# Side-chain replacements in a minibinder against a Corynebacterium transcriptional regulator

The target was a transcriptional regulator from Corynebacterium.

Target sequence: MKPKIIDAESGRELWTAIECAEFSGTARGTFTSYAGRGRAPKPVAKLHGLTLWDSQTIEEWVDDRAAGNKGLINSEETVAVAN

Starting binder sequence: QRPIKPYIIIAESEEDIDFALFLLYKILERAKKGSTRYRYYRNGNTATIIIYTEEDDDDEDIDEDEIERFLRRRRRRRQHQ

Backbone model:
Amino acid sequence: MKPKIIDAESGRELWTAIECAEFSGTARGTFTSYAGRGRAPKPVAKLHGLTLWDSQTIEEWVDDRAAGNKGLINSEETVAVAN
Amino acid sequence: QRPIKPYIIIAESEEDIDFALFLLYKILERAKKGSTRYRYYRNGNTATIIIYTEEDDDDEDIDEDEIERFLRRRRRRRQHQ
């Protein structure tokens, strides 16, 4: 297992690009290309060249992508929020 | 004065400690002198690193291929060398 990186002020776990790519099911280069083009969540910290993302934000982004890809079928969750 | 924020790296195996130290070293290597402090605590195969550092988003990204190569090498060979 990779070491866990935590923002001590917020208590949130932070992920490197490699972890983000693994979670999103993409190659690392694909994820970093998405981030550089504004198609992935923005990083929340950069520690002297080490770029870090909020793990929950990445998880939500992946869930939103999956929901968007199936929005015609999976709208029950969205309708419940709207209602 | 830039805010100094604490970040924690928790490692629970010798392999993960190696990676945590790799990350610490890369940060210290690139950080402006006097901008970063750390505490390192180890108990057996568990370690905690607390890094107090200024965020600096002007630097070029660390070579991610270097990070990935390091992670590939963390297959048990490092613990048994």
């Amino acid at each position: 297992m990779k070491p866990k990186i935590i923002d001590a002020e917020s208590g949130r776990e932070l992920w490197t690009a490699i972890e983000c790519a693994e979670f999103s099911g993409t190659a690392r280069g694909t994820f970093t290309s998405y981030a550089g083009r504004g198609r992935a969540p923005k990083p929340v910290a950069k520690l002297h060249g080490l770029t870090l993302w909020d793990s929950q934000t990445i998880e939500e982004w992946v869930d939103d992508r999956a929901a968007g890809n199936k929005g015609l079928i999976n709208s029950e969750e969205t309708v419940a929020v709207a209602n | 004065q830039r805010p100094i924020k604490p970040y924690i790296i928790i490692a629970e195996s010798e392999e993960d400690i190696d990676f945590a130290l790799f990350l610490l070293y890369k940060i210290l290597e690139r950080a402006k002198k006097g901008s970063t402090r750390y505490r390192y605590y180890r108990n057996g195969n568990t370690a905690t690193i607390i890094i107090y550092t200024e965020e600096d988003d002007d630097d070029e990204d660390i070579d991610e291929d270097e990070i990935e190569r390091f992670l590939r090498r963390r297959r048990r060979r490092r613990q048994h060398q």

All structures, and all effects on binding, were computed rather than measured.

## 1. Phe19→Met

Phe19, in the binder's first helix, rested against the target's Pro3. Replacing it with Met was predicted to leave affinity unchanged, so the starting design remained the incumbent, the best design so far and the parent of the next mutant. Met19 touched the same proline, suggesting that this nonpolar contact did not need an aromatic ring.

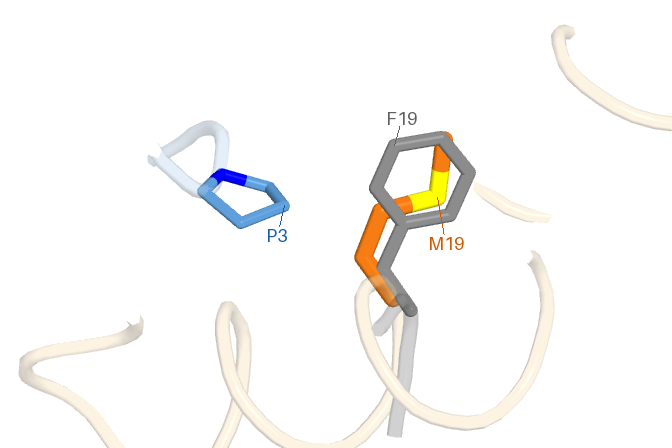
Phe19→Met beside target Pro3, with the old side chain in gray, the new one in orange and the target in blue. The close-ups each come from a single predicted structure, whose polar contacts are dashed; the description keeps to bonds found in a majority of the models.

## 2. Glu64→Gln

Glu64, in the binder's second helix, lay against target Arg28 and formed a salt bridge with it. Taken alone, the Gln mutant was expected to bind about as tightly as the incumbent and was not kept. Neutral Gln64 retained the contact without the bridge. Binder Asp65 and Glu68 also paired with Arg28, which may have made this charge dispensable.

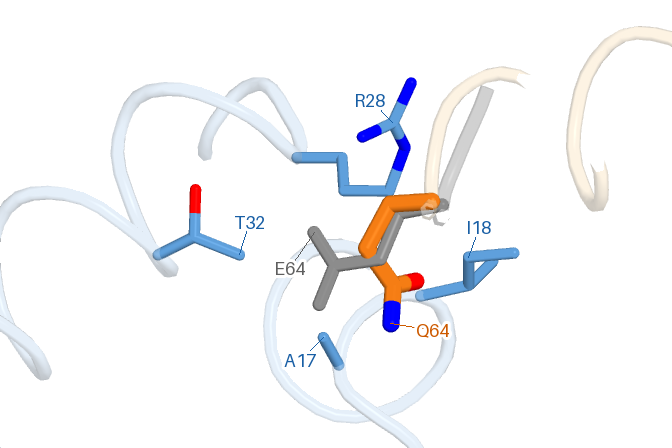
Glu64→Gln with target Ala17, Ile18, Arg28 and Thr32.

## 3. Asp61→Glu

Asp61, in a binder loop, formed a salt bridge with target Lys46. Predicted binding strength with Glu seemed level with the incumbent's, so Asp stayed. The longer acid hydrogen-bonded to target Thr51 instead. Binder Asp59 lost its backbone hydrogen bond to Lys46, while binder Glu68 gained contact with target Ile18. These gains and losses may have balanced.

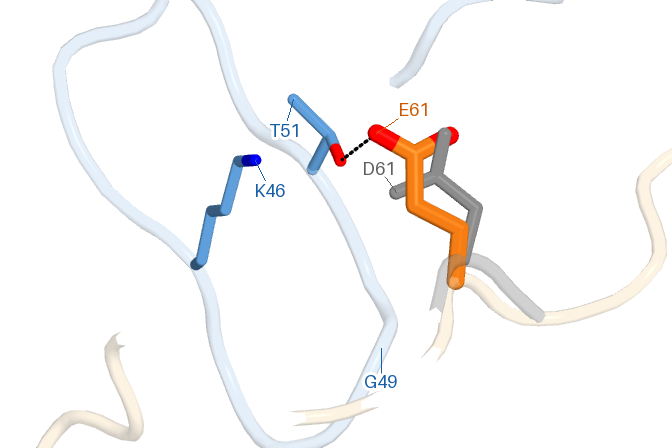
Asp61→Glu with target Lys46, Gly49 and Thr51.

## 4. Ile27→Thr

Ile27, in the binder's first helix, touched target Leu47 and His48. In the prediction, the Thr mutant seemed to bind about as strongly as the incumbent, and it was set aside. The smaller, more polar Thr27 reached only His48. Binder Tyr7, Ile9 and Ala31 also lost contact with target Asp7, Ile5 and His48, respectively. The contacts did not explain why these losses were tolerated.

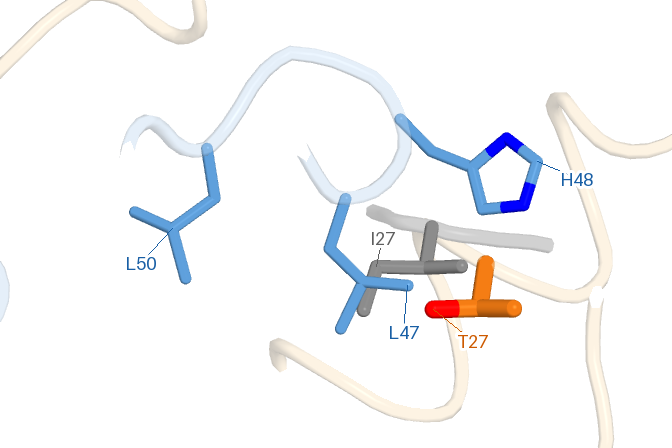
Ile27→Thr with target Leu47, His48 and Leu50.

## 5. Lys5→Arg

Lys5, on the binder's first strand, lay against target Glu9. The Arg replacement left computed affinity as it was and was not adopted. Arg5 kept that contact and formed salt bridges with target Asp7 and Glu9. Charged groups give up favorable interactions with water when they pair, which may have cancelled the benefit.

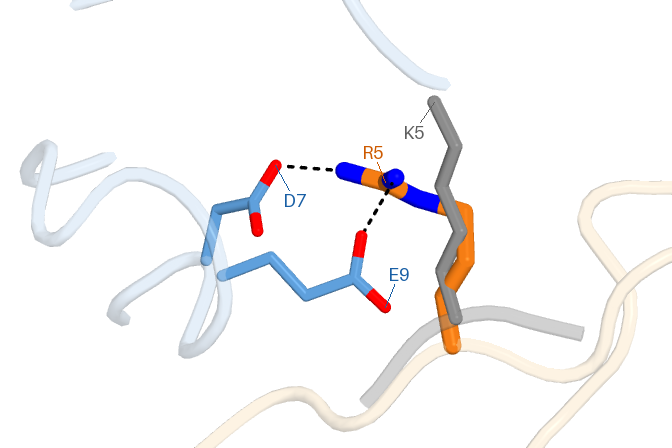
Lys5→Arg with target Asp7 and Glu9.

## 6. Asp61→Tyr

This replacement put an aromatic ring where the binder's loop residue Asp61 had paired with target Lys46. On its own, it was predicted to give binding about as tight as the incumbent's, and it went no further. Tyr61 leaned on target Thr51 and made no salt bridge. Either the new contact compensated or the bridge had contributed little.

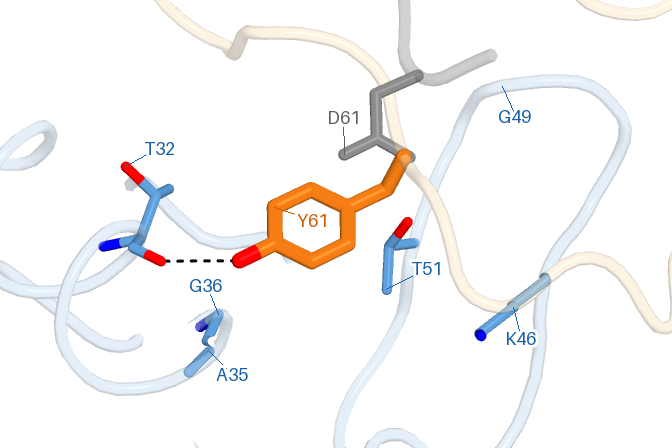
Asp61→Tyr with target residues including Lys46, Gly49 and Thr51.

## 7. Leu71→Ile

Leu71, in the binder's second helix, made a hydrophobic contact with target Ile18. Modelled binding strength for the Ile mutant seemed to match the incumbent's, and Leu was retained. Ile71, which branches closer to the backbone, had no consistent contact with the target. The original contact was therefore probably a minor one.

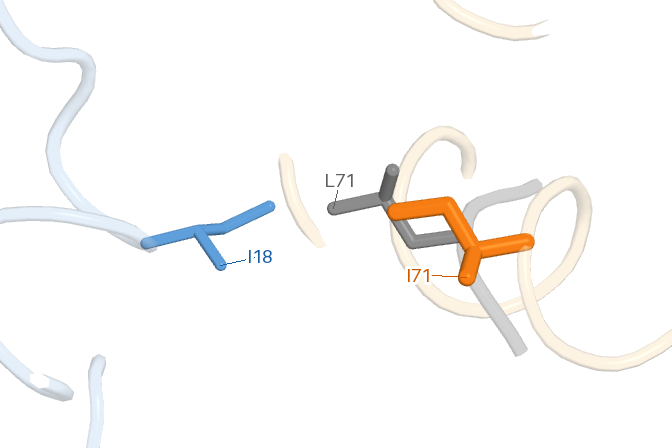
Leu71→Ile with target Ile18.

## 8. Asp61→His

Binder Asp61, the loop partner of target Lys46, was next exchanged for His. The mutant seemed, by computation, to bind about as strongly as the incumbent, which stayed in place. His61 only grazed target Gly49, and binder Asp59 lost its backbone hydrogen bond to Lys46. With so little offered in compensation, the original salt bridge looked dispensable.

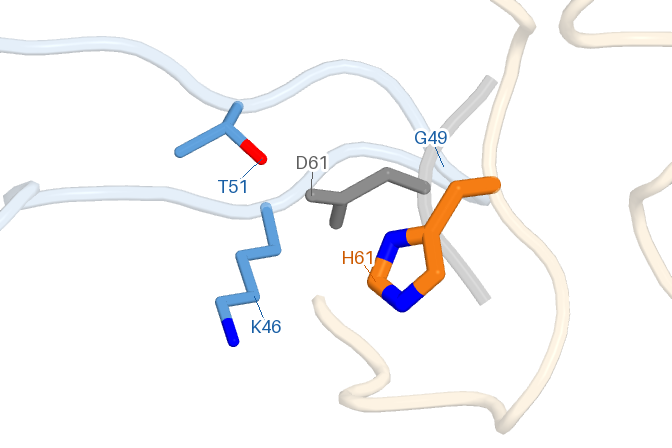
Asp61→His with target Lys46, Gly49 and Thr51.

## 9. Ala20→Phe

Ala20, in the binder's first helix, sat against target Pro3. Replacing it with Phe was predicted to weaken affinity greatly, and the mutant was rejected.

Phe20 still touched Pro3, but binder Arg30 lost its hydrogen bond to the backbone of target His48, and binder Leu71 parted from target Ile18. A site that fitted a methyl group probably had no room for a benzyl group, so the binder may have shifted and disturbed distant contacts. Extra hydrophobic surface generally helps only where there is space for it.

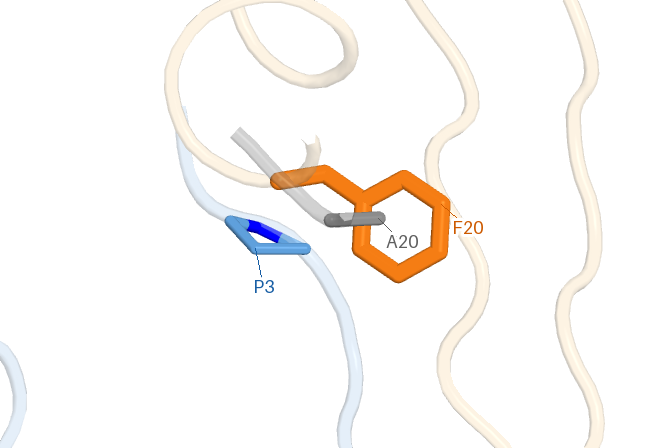
Ala20→Phe with target Pro3.

## 10. Glu60→Lys

Glu60, in a binder loop, only brushed target Lys46 and Gly49. Taken alone, the Lys mutant was expected to bind roughly as tightly as the incumbent and was dropped. Lys60 retained a faint contact with Gly49, and binder Leu71 lost touch with target Ile18. Reversing the charge probably mattered little because the residue was so loosely engaged.

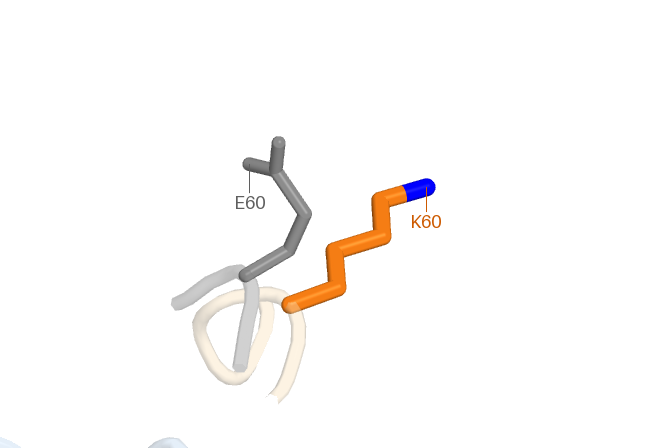
Glu60→Lys, with no target residue near enough to be drawn.

## 11. Asp59→Ser

The binder's loop residue Asp59 touched target His48 and hydrogen-bonded through its backbone to target Lys46. Predicted binding strength with Ser seemed level with the incumbent's, so Asp stayed. Ser59 kept the His48 contact but not the hydrogen bond. That bond had also vanished harmlessly in mutants 3 and 8, suggesting that it contributed little.

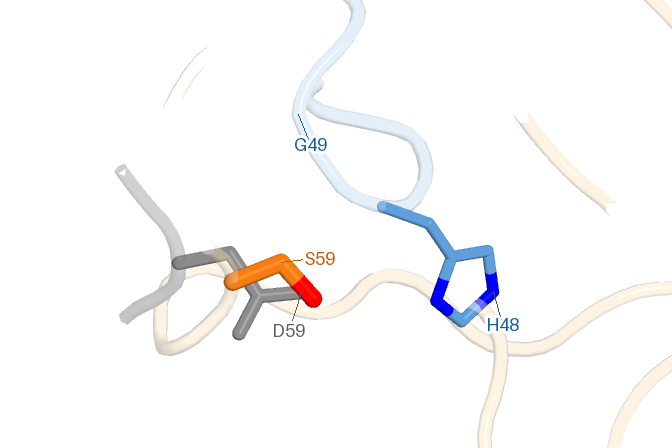
Asp59→Ser with target His48 and Gly49.

## 12. Asp65→Trp

Asp65, in the binder's second helix, formed a salt bridge with target Arg28. As modelled, the Trp mutant seemed to bind about as strongly as the incumbent, and it was not kept. Trp65 found no lasting partner on the target. Binder Asp59 lost its bond to target Lys46, and binder Leu71 its contact with target Ile18. The large ring presumably had room here, while neighboring acids still served Arg28.

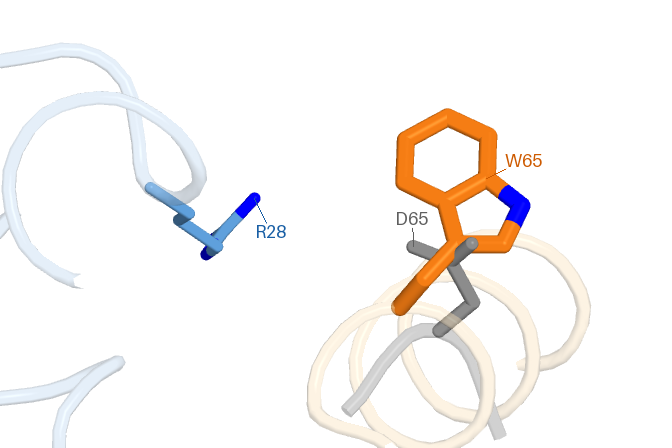
Asp65→Trp with target Arg28.

## 13. Glu55→Asp

Glu55, in a binder loop, skimmed the target strand from Val44 to Leu47. Shortening it to Asp left predicted affinity unchanged, and the incumbent stood. Asp55 settled against target Ala45 and hydrogen-bonded to the backbone of target Lys46, and binder Glu68 reached target Ile18. Binder Glu54, however, lost its backbone hydrogen bond to target His48, so the loop may simply have traded one attachment for another.

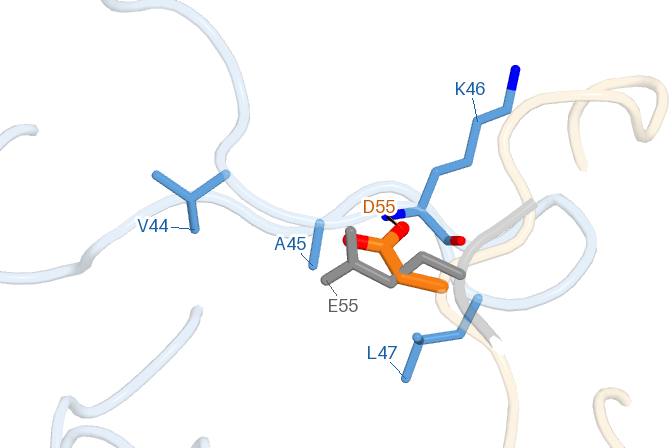
Glu55→Asp with target Val44, Ala45, Lys46 and Leu47.

## 14. Glu64→Asp

This replacement shortened Glu64, the binder helix residue that touched target Arg28 and paired with its charge. By itself, it was predicted to give binding about as tight as the incumbent's and was not adopted. Asp64 touched Arg28 without a salt bridge, and binder Asp59 lost its bond to target Lys46. As with Gln, the bridge from position 64 appeared unnecessary.

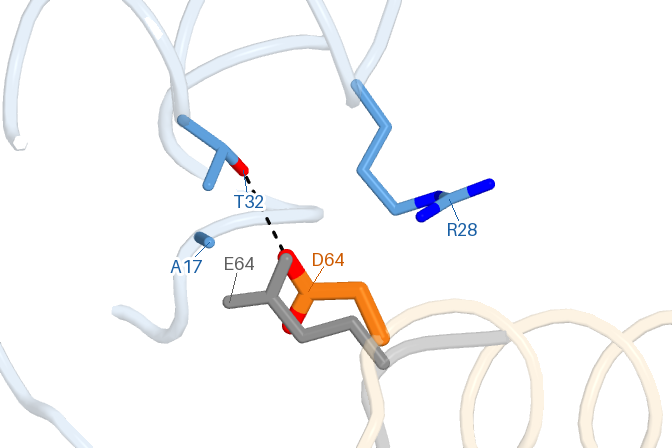
Glu64→Asp with target Ala17, Arg28 and Thr32.

## 15. Ile10→Gln

Ile10, on the binder's first strand, was hydrogen-bonded to target Lys4, backbone to backbone. Computed binding strength with Gln seemed on a par with the incumbent's, and Ile was retained. Gln10 preserved the bond and added contact with target Ile6. Strand pairing uses main-chain atoms, which probably explained the tolerance for so different a side chain.

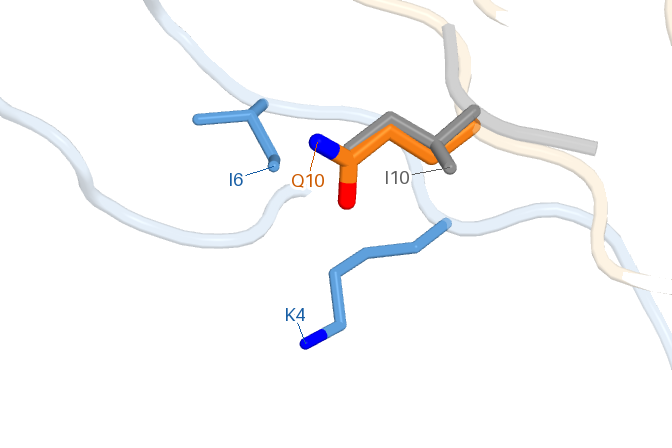
Ile10→Gln with target Lys4 and Ile6.

## 16. Asp59→Glu

Binder Asp59, which touched target His48 and bonded to target Lys46 from the loop backbone, was lengthened to Glu. The mutant seemed in the prediction to bind about as strongly as the incumbent and was set aside. Glu59 made only glancing contact with either residue. Together with the Ser result, this suggested that position 59 was peripheral.

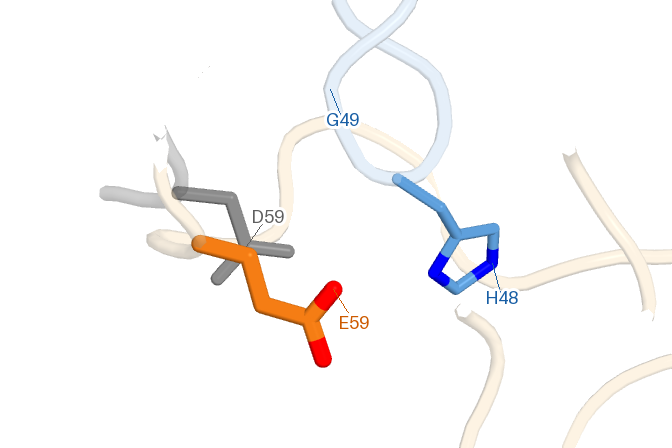
Asp59→Glu with target His48 and Gly49.

## 17. Arg74→Val

Arg74, in the binder's second helix, had no persistent contact with the target. Replacing it with Val improved predicted affinity, and this mutant became the incumbent.

Val74 made no persistent contact either. Elsewhere, binder Thr36 gained a hydrogen bond to target His48, and binder Glu68 met target Ile18, while binder Glu54 and Asp56 lost their backbone hydrogen bonds to target His48 and Lys46, respectively. These exchanges did not clearly explain the gain. Removing a charge from an arginine-rich stretch may have altered how the helix settled.

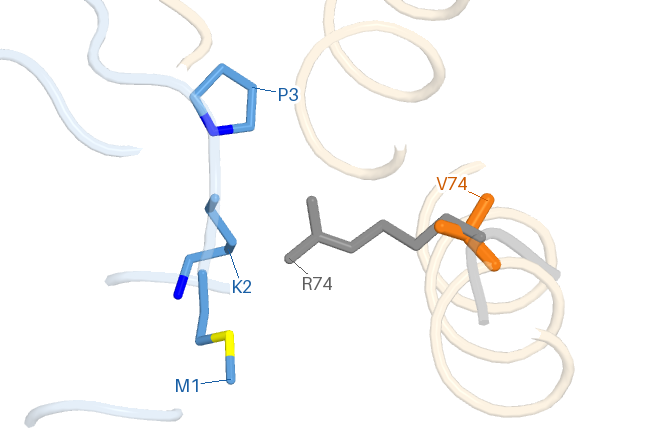
Arg74→Val with target Met1, Lys2 and Pro3.

## 18. Ile62→Met

Ile62, in a binder loop, lay against target Gly49 and Leu50 and shared a main-chain hydrogen bond with Gly49. As the sole change to the Val74 incumbent, Met was expected to leave binding about as tight, and it was not carried forward. Met62 reproduced all these contacts, suggesting that another hydrophobic side chain of similar size could do the same job.

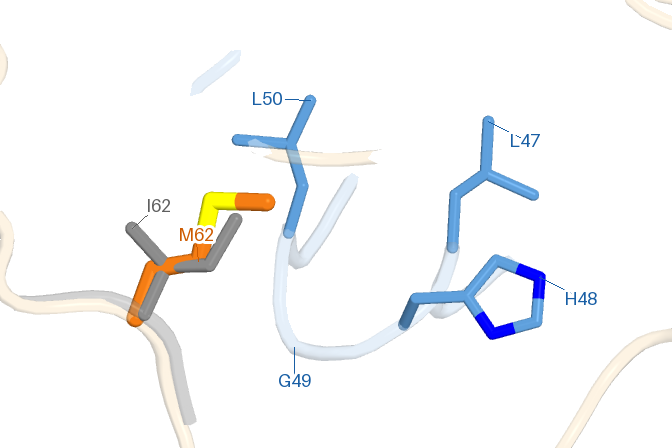
Ile62→Met with target Leu47, His48, Gly49 and Leu50.

## 19. Glu64→Leu

In the Val74 incumbent, the binder's second-helix residue Glu64 touched target Arg28 without a salt bridge. Predicted binding strength for the Leu mutant seemed higher than the incumbent's, and the replacement was kept.

Leu64 rested against target Ile18 instead. Binder Thr53 gained contact with target Leu47 and His48, and binder Glu54 recovered its backbone hydrogen bond to His48. In exchange, binder Ile27 and Ile67 lost contact with target Leu47 and Ile18, respectively, and binder Thr36 lost its bond to His48.

Gln and Asp, tried before Val74 was present, had both stayed with Arg28 and changed little. The benefit therefore probably came from giving Ile18 a hydrophobic partner at this position, more than from removing a charge.

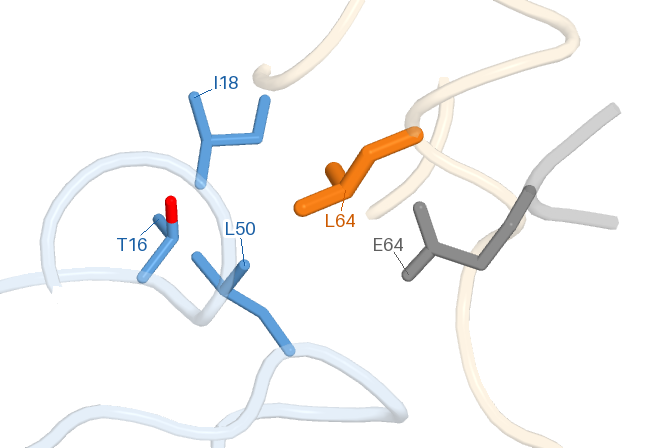
Glu64→Leu with target Thr16, Ile18 and Leu50, the old binder superimposed on the new pose.

## The final design

The best design overall carried Arg74→Val/Glu64→Leu. It was predicted to bind far better than the starting design, and its interface was modelled with confidence.

Final binder sequence: QRPIKPYIIIAESEEDIDFALFLLYKILERAKKGSTRYRYYRNGNTATIIIYTEEDDDDEDIDLDEIERFLRRVRRRRQHQ

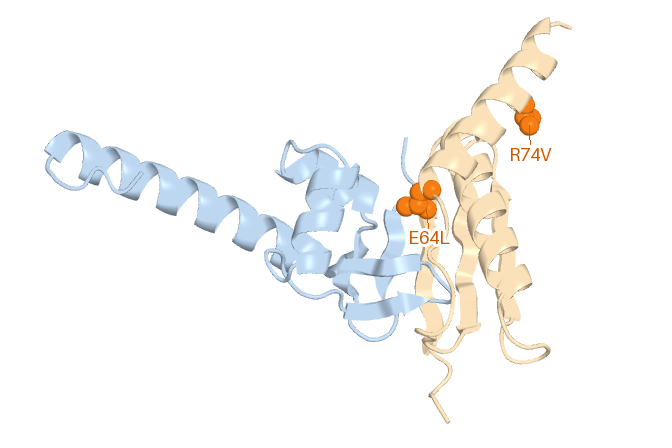
The final complex, with the target in pale blue, the binder in pale orange and the side chains changed by Arg74→Val/Glu64→Leu as orange spheres.

## What the predictions favored

The favored binder paired its first strand with the target, using the backbones of Pro6, Ile8 and Ile10 to bond with target Ala8, Ile6 and Lys4. Binder Tyr7 lay against target Leu14 and Leu47, while binder Ile9, Asp16, Phe19 and Ala20 gathered around target Pro3. Binder Arg30, Thr53 and Glu54 hydrogen-bonded to target His48, and binder Leu23 and Ile62 covered target Leu50. Many of these positions were never varied, so their importance was inferred from the models alone.

Among the binder positions tested, the predictions favored a small side chain at 20 and hydrophobic Leu at 64, facing target Ile18. They also preferred Val to Arg at 74, for unclear reasons. Met served as well as the original nonpolar residues at 19 and 62. Acids at 65 and 68 complemented target Arg28, although the one at 65 was replaceable in the starting design.

Adding salt bridges at binder position 5, or varying loop positions 55 and 59 to 61, brought no predicted gain. The change to avoid was bulk at binder position 20, where alanine already reached target Pro3.